Interviewer: The target is a bacterial acyl carrier protein, with this sequence: MDDTELRSIVIATLKEIAPEIEEAGLRPERPLRQQVDLDSMDWLNFLVGLAGRLAVEIPEADYRKLATVNDLVAYLRDARRRAG

The starting design is a 93-residue minibinder: NPAENDTPAERAYRERFYPSFAILMGRTIHLFPPEDQELFRELHAKIIRLGLSLETLRQIGDAFWEIVLSVASDRARAERALRRMQAVIEAAQ

Folding the sequences together gives this model.
Amino acid sequence: MDDTELRSIVIATLKEIAPEIEEAGLRPERPLRQQVDLDSMDWLNFLVGLAGRLAVEIPEADYRKLATVNDLVAYLRDARRRAG
Amino acid sequence: NPAENDTPAERAYRERFYPSFAILMGRTIHLFPPEDQELFRELHAKIIRLGLSLETLRQIGDAFWEIVLSVASDRARAERALRRMQAVIEAAQ
């Protein structure tokens, strides 16, 4: 699975919680919670849902590393390599 | 009933809240001392049983976020957040 496909899945998962977002309006290098109005539980739901959709584990200790779209894609690429 | 006036988005929020809370509680609870583990289980049971407002669930979520991020590295901070969660639930009863 390449980075384009991972990014699409990240955005699709985010849209399940915040359906009004548009990918073109997101800066992939900036913290998502500064761009989309997500409360604490929304963010947890997003990470749990993303991990489930991609069949990867995201340890809670890593959650603070996952602020931007770029962070998520890079992390998930690496996590899927370890799983597979 | 607080859920009676939910928009579709608010209903979806409730539906996502409970499973994710259970998953993440299950992954973190063992890092607390036994007394706090018992309290956490009691609070979880109340969250499931009580018809809590979205406002209360969001406050619970803020405390829960702190627990998830801190329990492995700063247990005292996680324990204070657990007590804050308790206070939120007790105030809502």
């Amino acid at each position: 699975m390449d980075d384009t496909e991972l990014r699409s899945i990240v955005i699709a998962t985010l849209k399940e919680i915040a359906p009004e977002i548009e990918e073109a309006g997101l800066r992939p290098e900036r913290p998502l919670r500064q761009q989309v109005d997500l409360d604490s539980m929304d963010w947890l739901n997003f990470l749990v849902g993303l991990a489930g959709r991609l069949a990867v584990e995201i340890p809670e200790a890593d959650y603070r590393k996952l602020a931007t779209v770029n962070d998520l894609v890079a992390y998930l690429r690496d996590a899927r390599r370890r799983a597979g | 009933n607080p859920a009676e006036n939910d928009t579709p988005a608010e209903r979806a929020y409730r539906e996502r809240f409970y499973p994710s809370f259970a998953i993440l509680m299950g992954r973190t609870i063992h890092l607390f001392p036994p007394e706090d583990q018992e309290l956490f289980r009691e609070l979880h049971a109340k969250i499931i049983r009580l018809g809590l407002s979205l406002e209360t669930l969001r406050q619970i979520g803020d405390a829960f976020w702190e627990i998830v991020l801190s329990v492995a590295s700063d247990r005292a901070r996680a324990e204070r957040a657990l007590r804050r969660m308790q206070a939120v639930i007790e105030a809502a009863q």

Where do they meet?

Designer: All the structures and binding effects here are computed with a model, not measured. The binder lays helices 1 and 3 against a mostly helical site. There the target offers a hydrophobic patch of Met41, Trp43, Leu44, Val48 and Tyr63, along with polar Ser40 and Asn45, acidic Asp39, Asp42 and Glu60, and basic Arg64. The starting design is our baseline, and any variant that improves on the baseline replaces it.

Interviewer: What happens with histidine in place of Arg27, on the binder's helix 1?

Designer: Predicted affinity is about the same, so the baseline stays. Arginine rests against the target's Glu60, forms a salt bridge with it and hydrogen-bonds to the backbone of target Ile58. Histidine gives up the salt bridge and backbone bond but still lies against Glu60 and hydrogen-bonds to it, which seems to be enough.

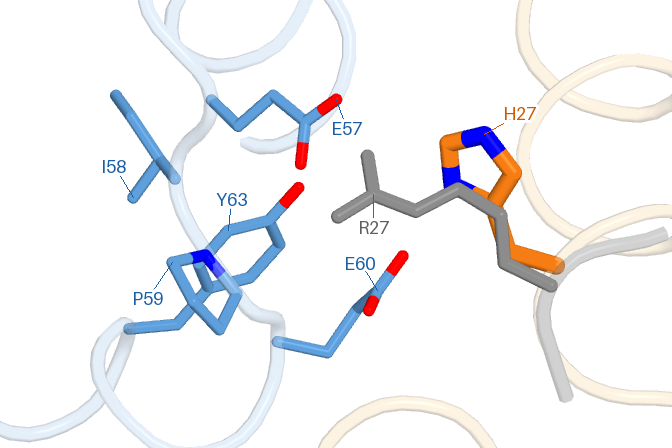
Histidine (orange) in place of the binder's Arg27 (gray), with target residues including Ile58 and Glu60 in blue. In every panel, a dashed line is a polar contact in that particular model; the text follows the consensus of the predictions, so the two can differ.

Interviewer: And leucine in place of Gly61, on helix 3?

Designer: That variant is a far poorer predicted binder. Glycine only grazes the target's Ser40 and Met41. Leucine may be too bulky for the space, but its placement is uncertain, so the contacts can't confirm that.

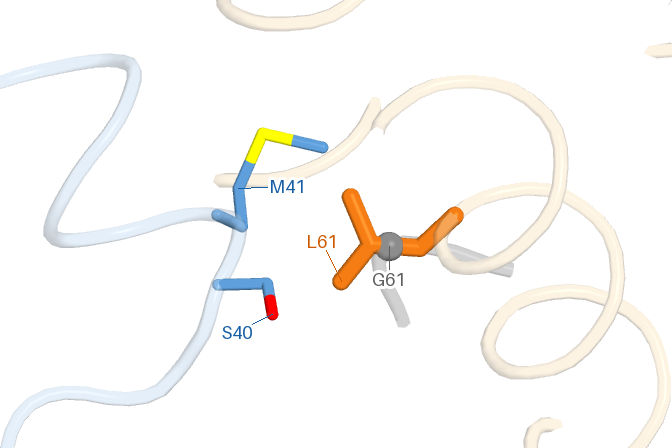
Leucine in place of Gly61, with target Ser40 and Met41.

Interviewer: How does asparagine in place of Arg27 fare?

Designer: It is predicted to weaken binding. The short amide hardly reaches the target's Glu60, and arginine's salt bridge and backbone hydrogen bond are gone. Elsewhere, binder Phe64 loses contact with target Leu44, and binder Leu69 with target Tyr63. Since histidine is tolerated, the trouble may be losing hold of Glu60 more than losing the charge.

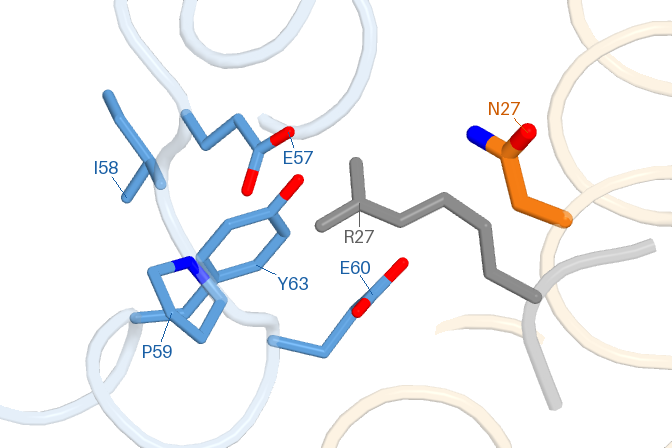
Asparagine in place of Arg27, with target Ile58, Glu60 and Tyr63.

Interviewer: What about methionine in place of Val68, on helix 3?

Designer: Predicted affinity is lower. Valine sits against the target's Glu60 and Tyr63, whereas methionine turns to Leu44. The binder's Phe64 loses its own contact with that leucine, and its Arg27 loses both salt bridge and backbone hydrogen bond. Binder Ser20 does pick up target Met41, but the long, flexible side chain appears to unsettle neighbours that compact valine accommodates.

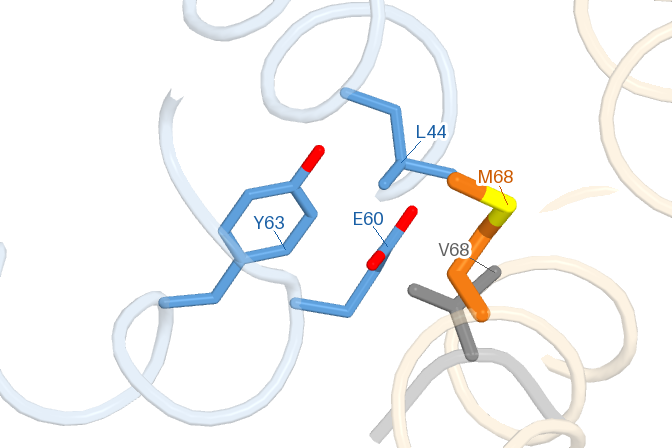
Methionine in place of Val68, with target Leu44, Glu60 and Tyr63.

Interviewer: What does tryptophan in place of Gly61 do?

Designer: It is predicted to be very harmful. Unlike glycine, it hydrogen-bonds to the target's Ser40 and presses against Met41 and Leu44. However, binder Tyr13 lets go of target Asp39, and binder Arg16 trades target Ile17 for Met41. The large ring probably makes its contacts at the expense of the surrounding fit.

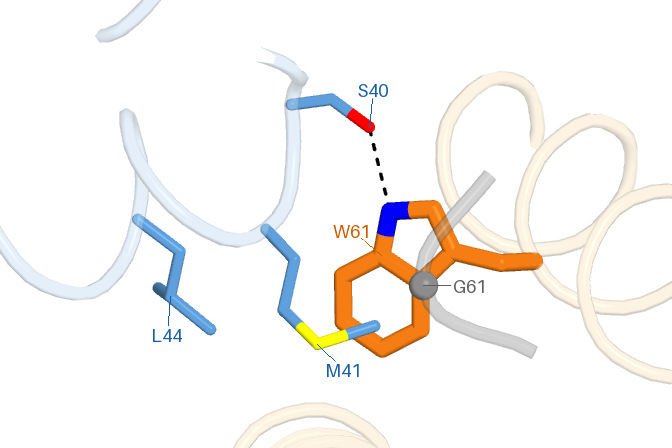
Tryptophan in place of Gly61, with target Ser40, Met41 and Leu44.

Interviewer: And tyrosine in place of Gly61?

Designer: Predicted affinity is much lower. The ring lies against the target's Ser40, Met41 and Leu44, and binder Arg16 again moves from Ile17 to Met41. Binder Arg27 loses its bond to the target's backbone, and binder Phe64 comes away from Met41. Together with leucine and tryptophan, this suggests that helix 3 passes too close to the target here for a bulky side chain.

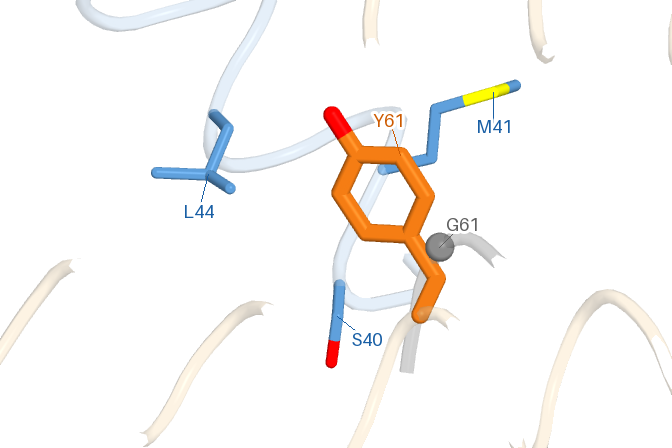
Tyrosine in place of Gly61, with target Ser40, Met41 and Leu44.

Interviewer: Further along helix 3, what about threonine in place of Leu69?

Designer: This is a far better predicted binder, and it becomes the baseline. Leucine touches the target's Tyr63 and has a backbone hydrogen bond with Arg64. Threonine nestles against both and hydrogen-bonds to Arg64. That arginine also gains a salt bridge with binder Glu66 and a hydrogen bond with binder Ser70, though it now lies near the positive charge of binder Arg77. A smaller, polar residue plausibly lets Arg64 settle against the helix.

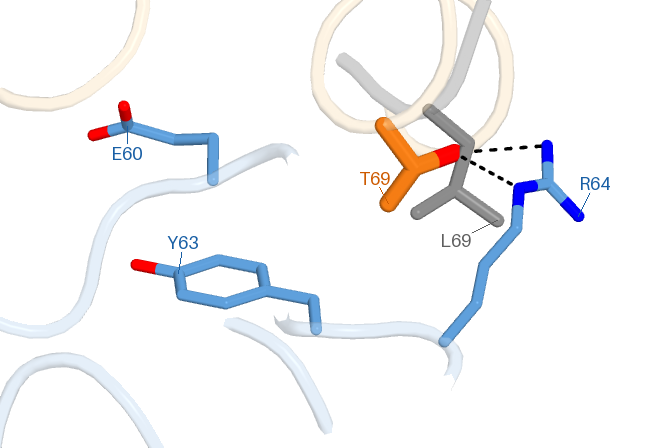
Threonine in place of Leu69, with target Glu60, Tyr63 and Arg64.

Interviewer: With Thr69 carried forward, what does threonine in place of Ser20 do on helix 1?

Designer: It is predicted to strengthen binding, so the baseline now carries both threonines. The hydrogen bond serine makes to the target's Asn45 survives, and threonine fits against Met41, Leu44 and Asn45. Binder Phe21 and Ile23 also gain contact with target Met41 and Val48, respectively. In exchange, binder Arg58 loses its salt bridge to target Asp39, and binder Trp65 leaves target Ser40. The likely benefit is an extra methyl group on the hydrophobic patch, with the hydroxyl retained.

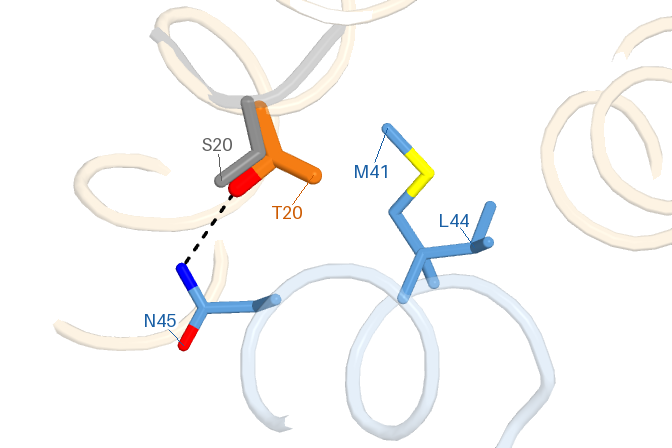
Threonine in place of Ser20, with target Met41, Leu44 and Asn45.

Interviewer: How about glutamine in place of Arg77, on helix 4?

Designer: Predicted affinity hardly moves, and the mutation isn't kept. Glutamine removes the positive charge beside the target's Arg64 and makes only marginal contact with it. Any repulsion between the arginines apparently costs little.

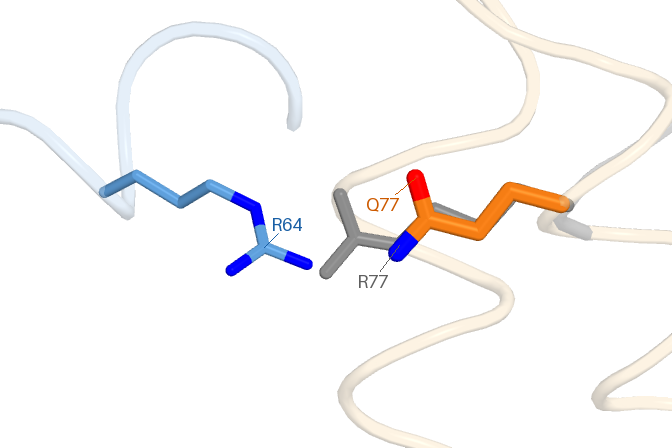
Glutamine in place of Arg77, with target Arg64.

Interviewer: And tyrosine in place of Phe21, on helix 1?

Designer: It is predicted to be harmless, but no help, so phenylalanine stays. Either ring rests on the target's Met41. Aromatic rings pair well with methionine, and the added hydroxyl finds no partner on the target.

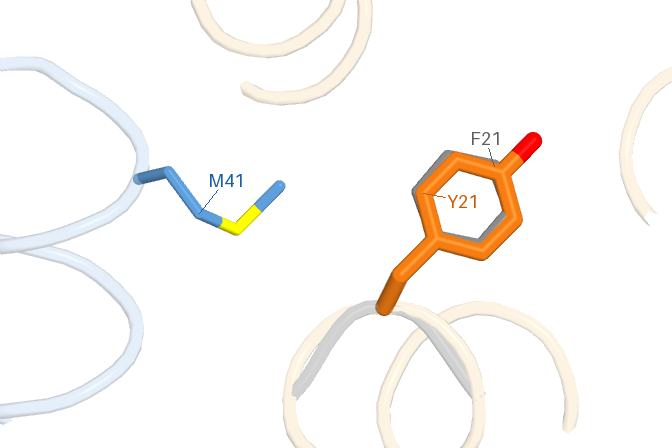
Tyrosine in place of Phe21, with target Met41.

Interviewer: What happens with serine in place of Thr69?

Designer: The variant is about as good a predicted binder as the baseline, which keeps threonine. Serine loses the contact with target Tyr63 but still touches Arg64 and hydrogen-bonds to it. That suggests the useful feature here is a small hydroxyl-bearing side chain, with the methyl group optional.

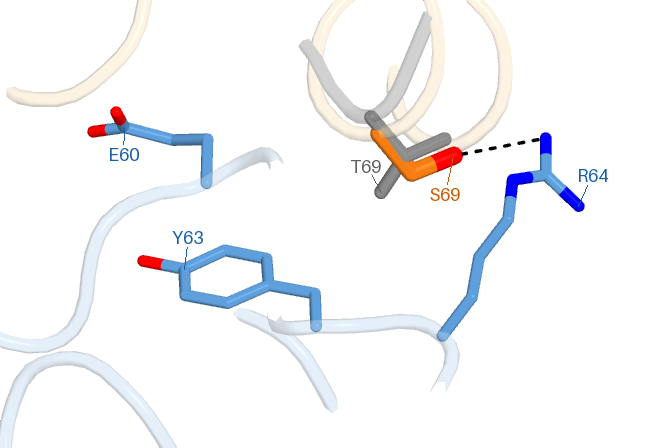
Serine in place of Thr69, with target Glu60, Tyr63 and Arg64.

Interviewer: What does asparagine in place of Arg27 do on the current baseline?

Designer: This time predicted affinity is essentially unchanged, and arginine stays. Its salt bridge with the target's Glu60 gives way to an asparagine that lies against Glu60 and hydrogen-bonds to it. In the starting design, asparagine falls short of that grip. Some polar contact with Glu60 seems to be what counts, and whether a short side chain can supply it may depend on the rest of the interface.

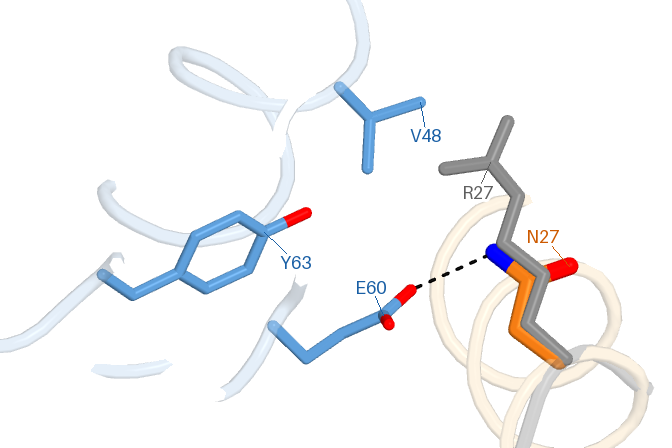
Asparagine in place of Arg27, with target Val48, Glu60 and Tyr63.

Interviewer: And threonine in place of Ser70, on helix 3?

Designer: That is predicted to be neutral and isn't carried forward. Serine's hydrogen bond to the target's Arg64 dwindles to a glancing contact, while binder Trp65 regains target Ser40. Either the changes offset each other or that bond contributes little.

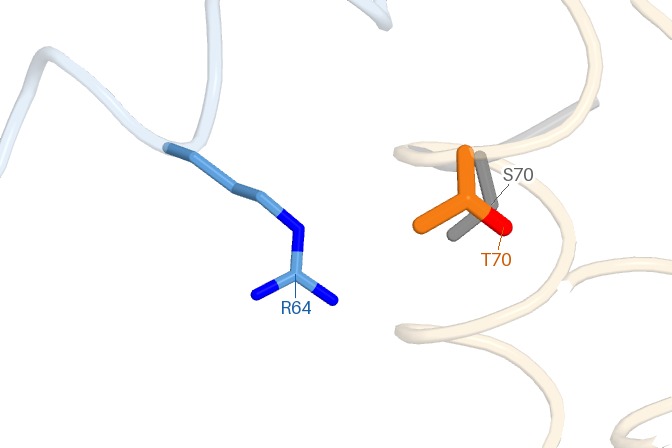
Threonine in place of Ser70, with target Arg64.

Interviewer: On the same helix, how does glutamate in place of Asp62 fare?

Designer: Predicted affinity stays level, so the baseline stands. Both acids hydrogen-bond to the target's Ser40, and binder Trp65 again picks up contact with that serine. The position seems able to absorb the extra length while keeping its partner.

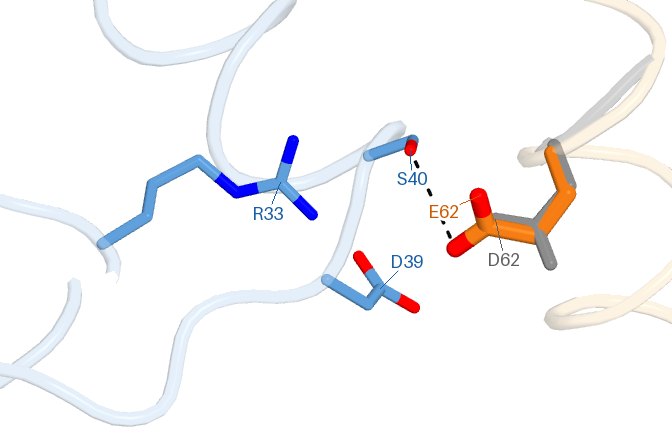
Glutamate in place of Asp62, with target Arg33, Asp39 and Ser40.

Interviewer: What about phenylalanine in place of Trp65, also on helix 3?

Designer: It is predicted neither to strengthen nor to weaken binding, and tryptophan stays. Tryptophan spreads across the target's Trp43, Leu44, Tyr63 and Arg64, whereas phenylalanine meets Ser40 and Leu44. The broader coverage of the larger ring appears dispensable.

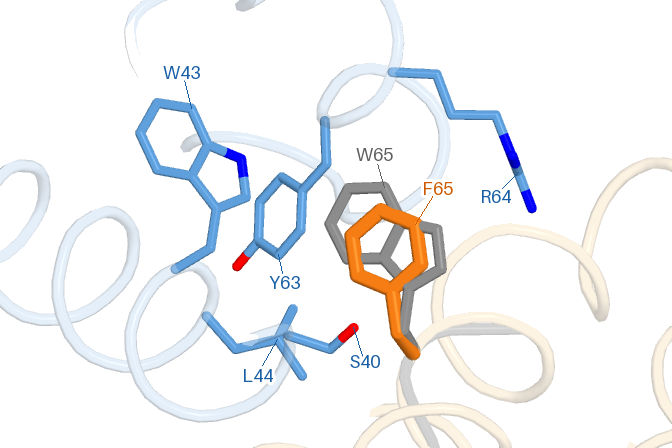
Phenylalanine in place of Trp65, with target Ser40, Trp43, Leu44, Tyr63 and Arg64.

Interviewer: Next door, what does alanine in place of Glu66 do?

Designer: The mutation is predicted to be harmless, though it isn't adopted. Alanine cannot make glutamate's salt bridge and only brushes the target's Arg64. So although that bridge appears along with Thr69, it is unlikely to explain that large predicted gain by itself.

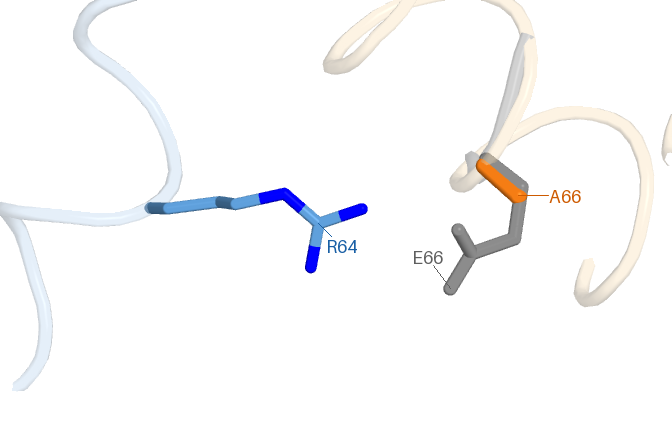
Alanine in place of Glu66, with target Arg64.

Interviewer: And glutamate in place of Trp65?

Designer: It is a comparable predicted binder, leaving the baseline as it is. Glutamate gives up the target's Trp43, Tyr63 and Arg64 but keeps Leu44. It also touches and hydrogen-bonds to target Ser40 and forms a salt bridge with target Arg33. These polar interactions may make up for the lost aromatic surface.

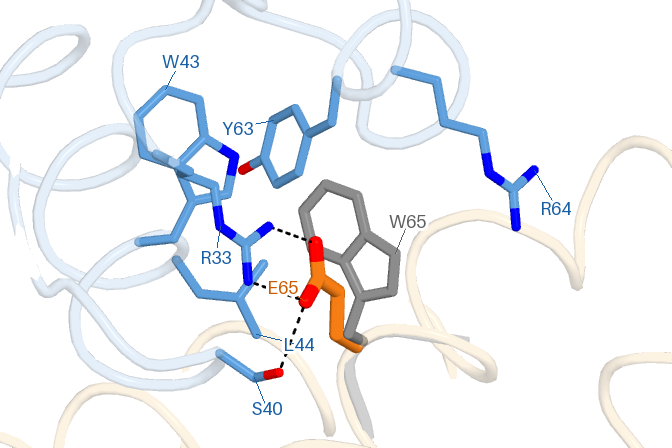
Glutamate in place of Trp65, with target residues including Arg33, Ser40 and Leu44.

Interviewer: How about tyrosine in place of Trp65?

Designer: Predicted affinity is much the same, and tryptophan remains. Like phenylalanine, tyrosine sits against the target's Ser40 and Leu44 without tryptophan's wider reach. Every side chain tried here retains Leu44, which may be the contact that matters.

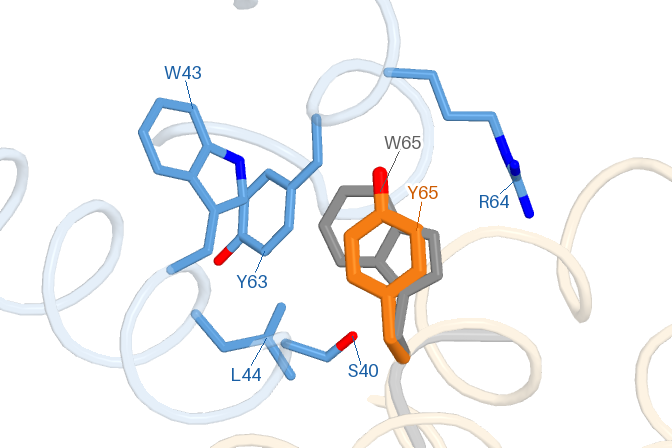
Tyrosine in place of Trp65, with target residues including Ser40, Trp43 and Leu44.

Interviewer: Back on helix 1, what happens with threonine in place of Tyr13?

Designer: It is predicted to make little difference and isn't kept. Tyrosine hydrogen-bonds to Asp39, in a target loop, and leans on both Asp39 and Asp42. Threonine scarcely reaches either, so these contacts with the acidic edge probably add little.

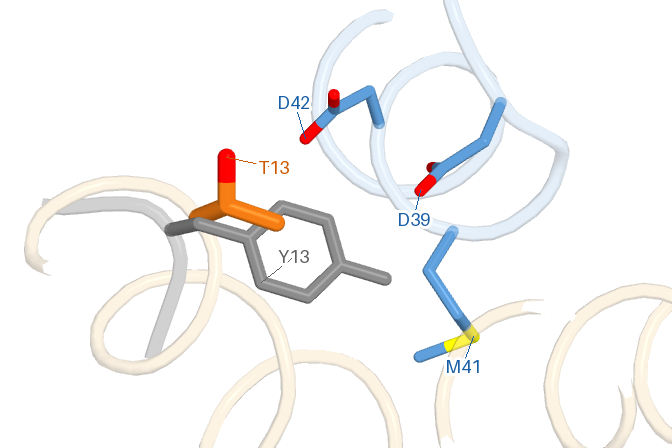
Threonine in place of Tyr13, with target Asp39, Met41 and Asp42.

Interviewer: Which design comes out best overall?

Designer: The one with threonine in place of both Ser20 and Leu69. It is a far better predicted binder than the start, and its interface is modelled with confidence. Its sequence is: NPAENDTPAERAYRERFYPTFAILMGRTIHLFPPEDQELFRELHAKIIRLGLSLETLRQIGDAFWEIVTSVASDRARAERALRRMQAVIEAAQ

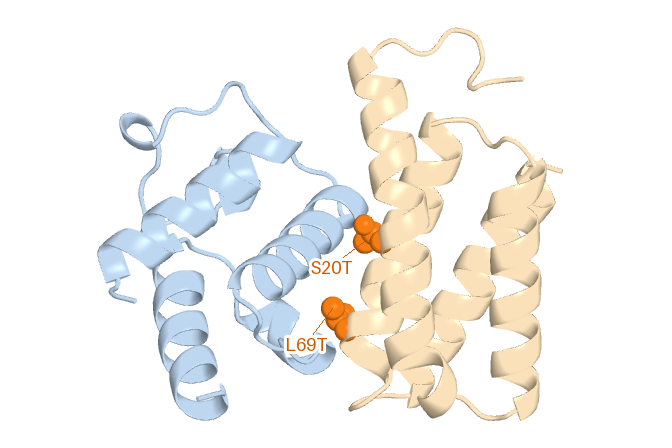
The whole final complex, with the target in pale blue, the binder in pale orange and the side chains of Thr20 and Thr69 as orange spheres.

Interviewer: So what does this target want from a binder?

Designer: The predictions favor small hydroxyl-bearing side chains at binder positions 69 and 20. At 69, threonine or serine engages the target's Arg64. At 20, threonine bonds to the target's Asn45 while touching Met41 and Leu44. Around them, the binder's Phe17, Phe21, Ile23, Leu24, Phe64 and Val68 cover the hydrophobic patch. Position 21 accepts phenylalanine or tyrosine, and 68 prefers compact valine to methionine. The others in that group aren't varied, so their role is inferred from the structure alone.

Binder position 27 appears to need a polar side chain that reaches the target's Glu60, and arginine does so in both backgrounds. Positions 13, 62, 65, 66, 70 and 77 tolerate the replacements tried, at least one at a time.

The predictions argue against returning to leucine at 69, and strongly against bulk at 61. Keep glycine there: aromatic rings at that position add contacts of their own, yet they disturb contacts elsewhere and leave predicted affinity far lower.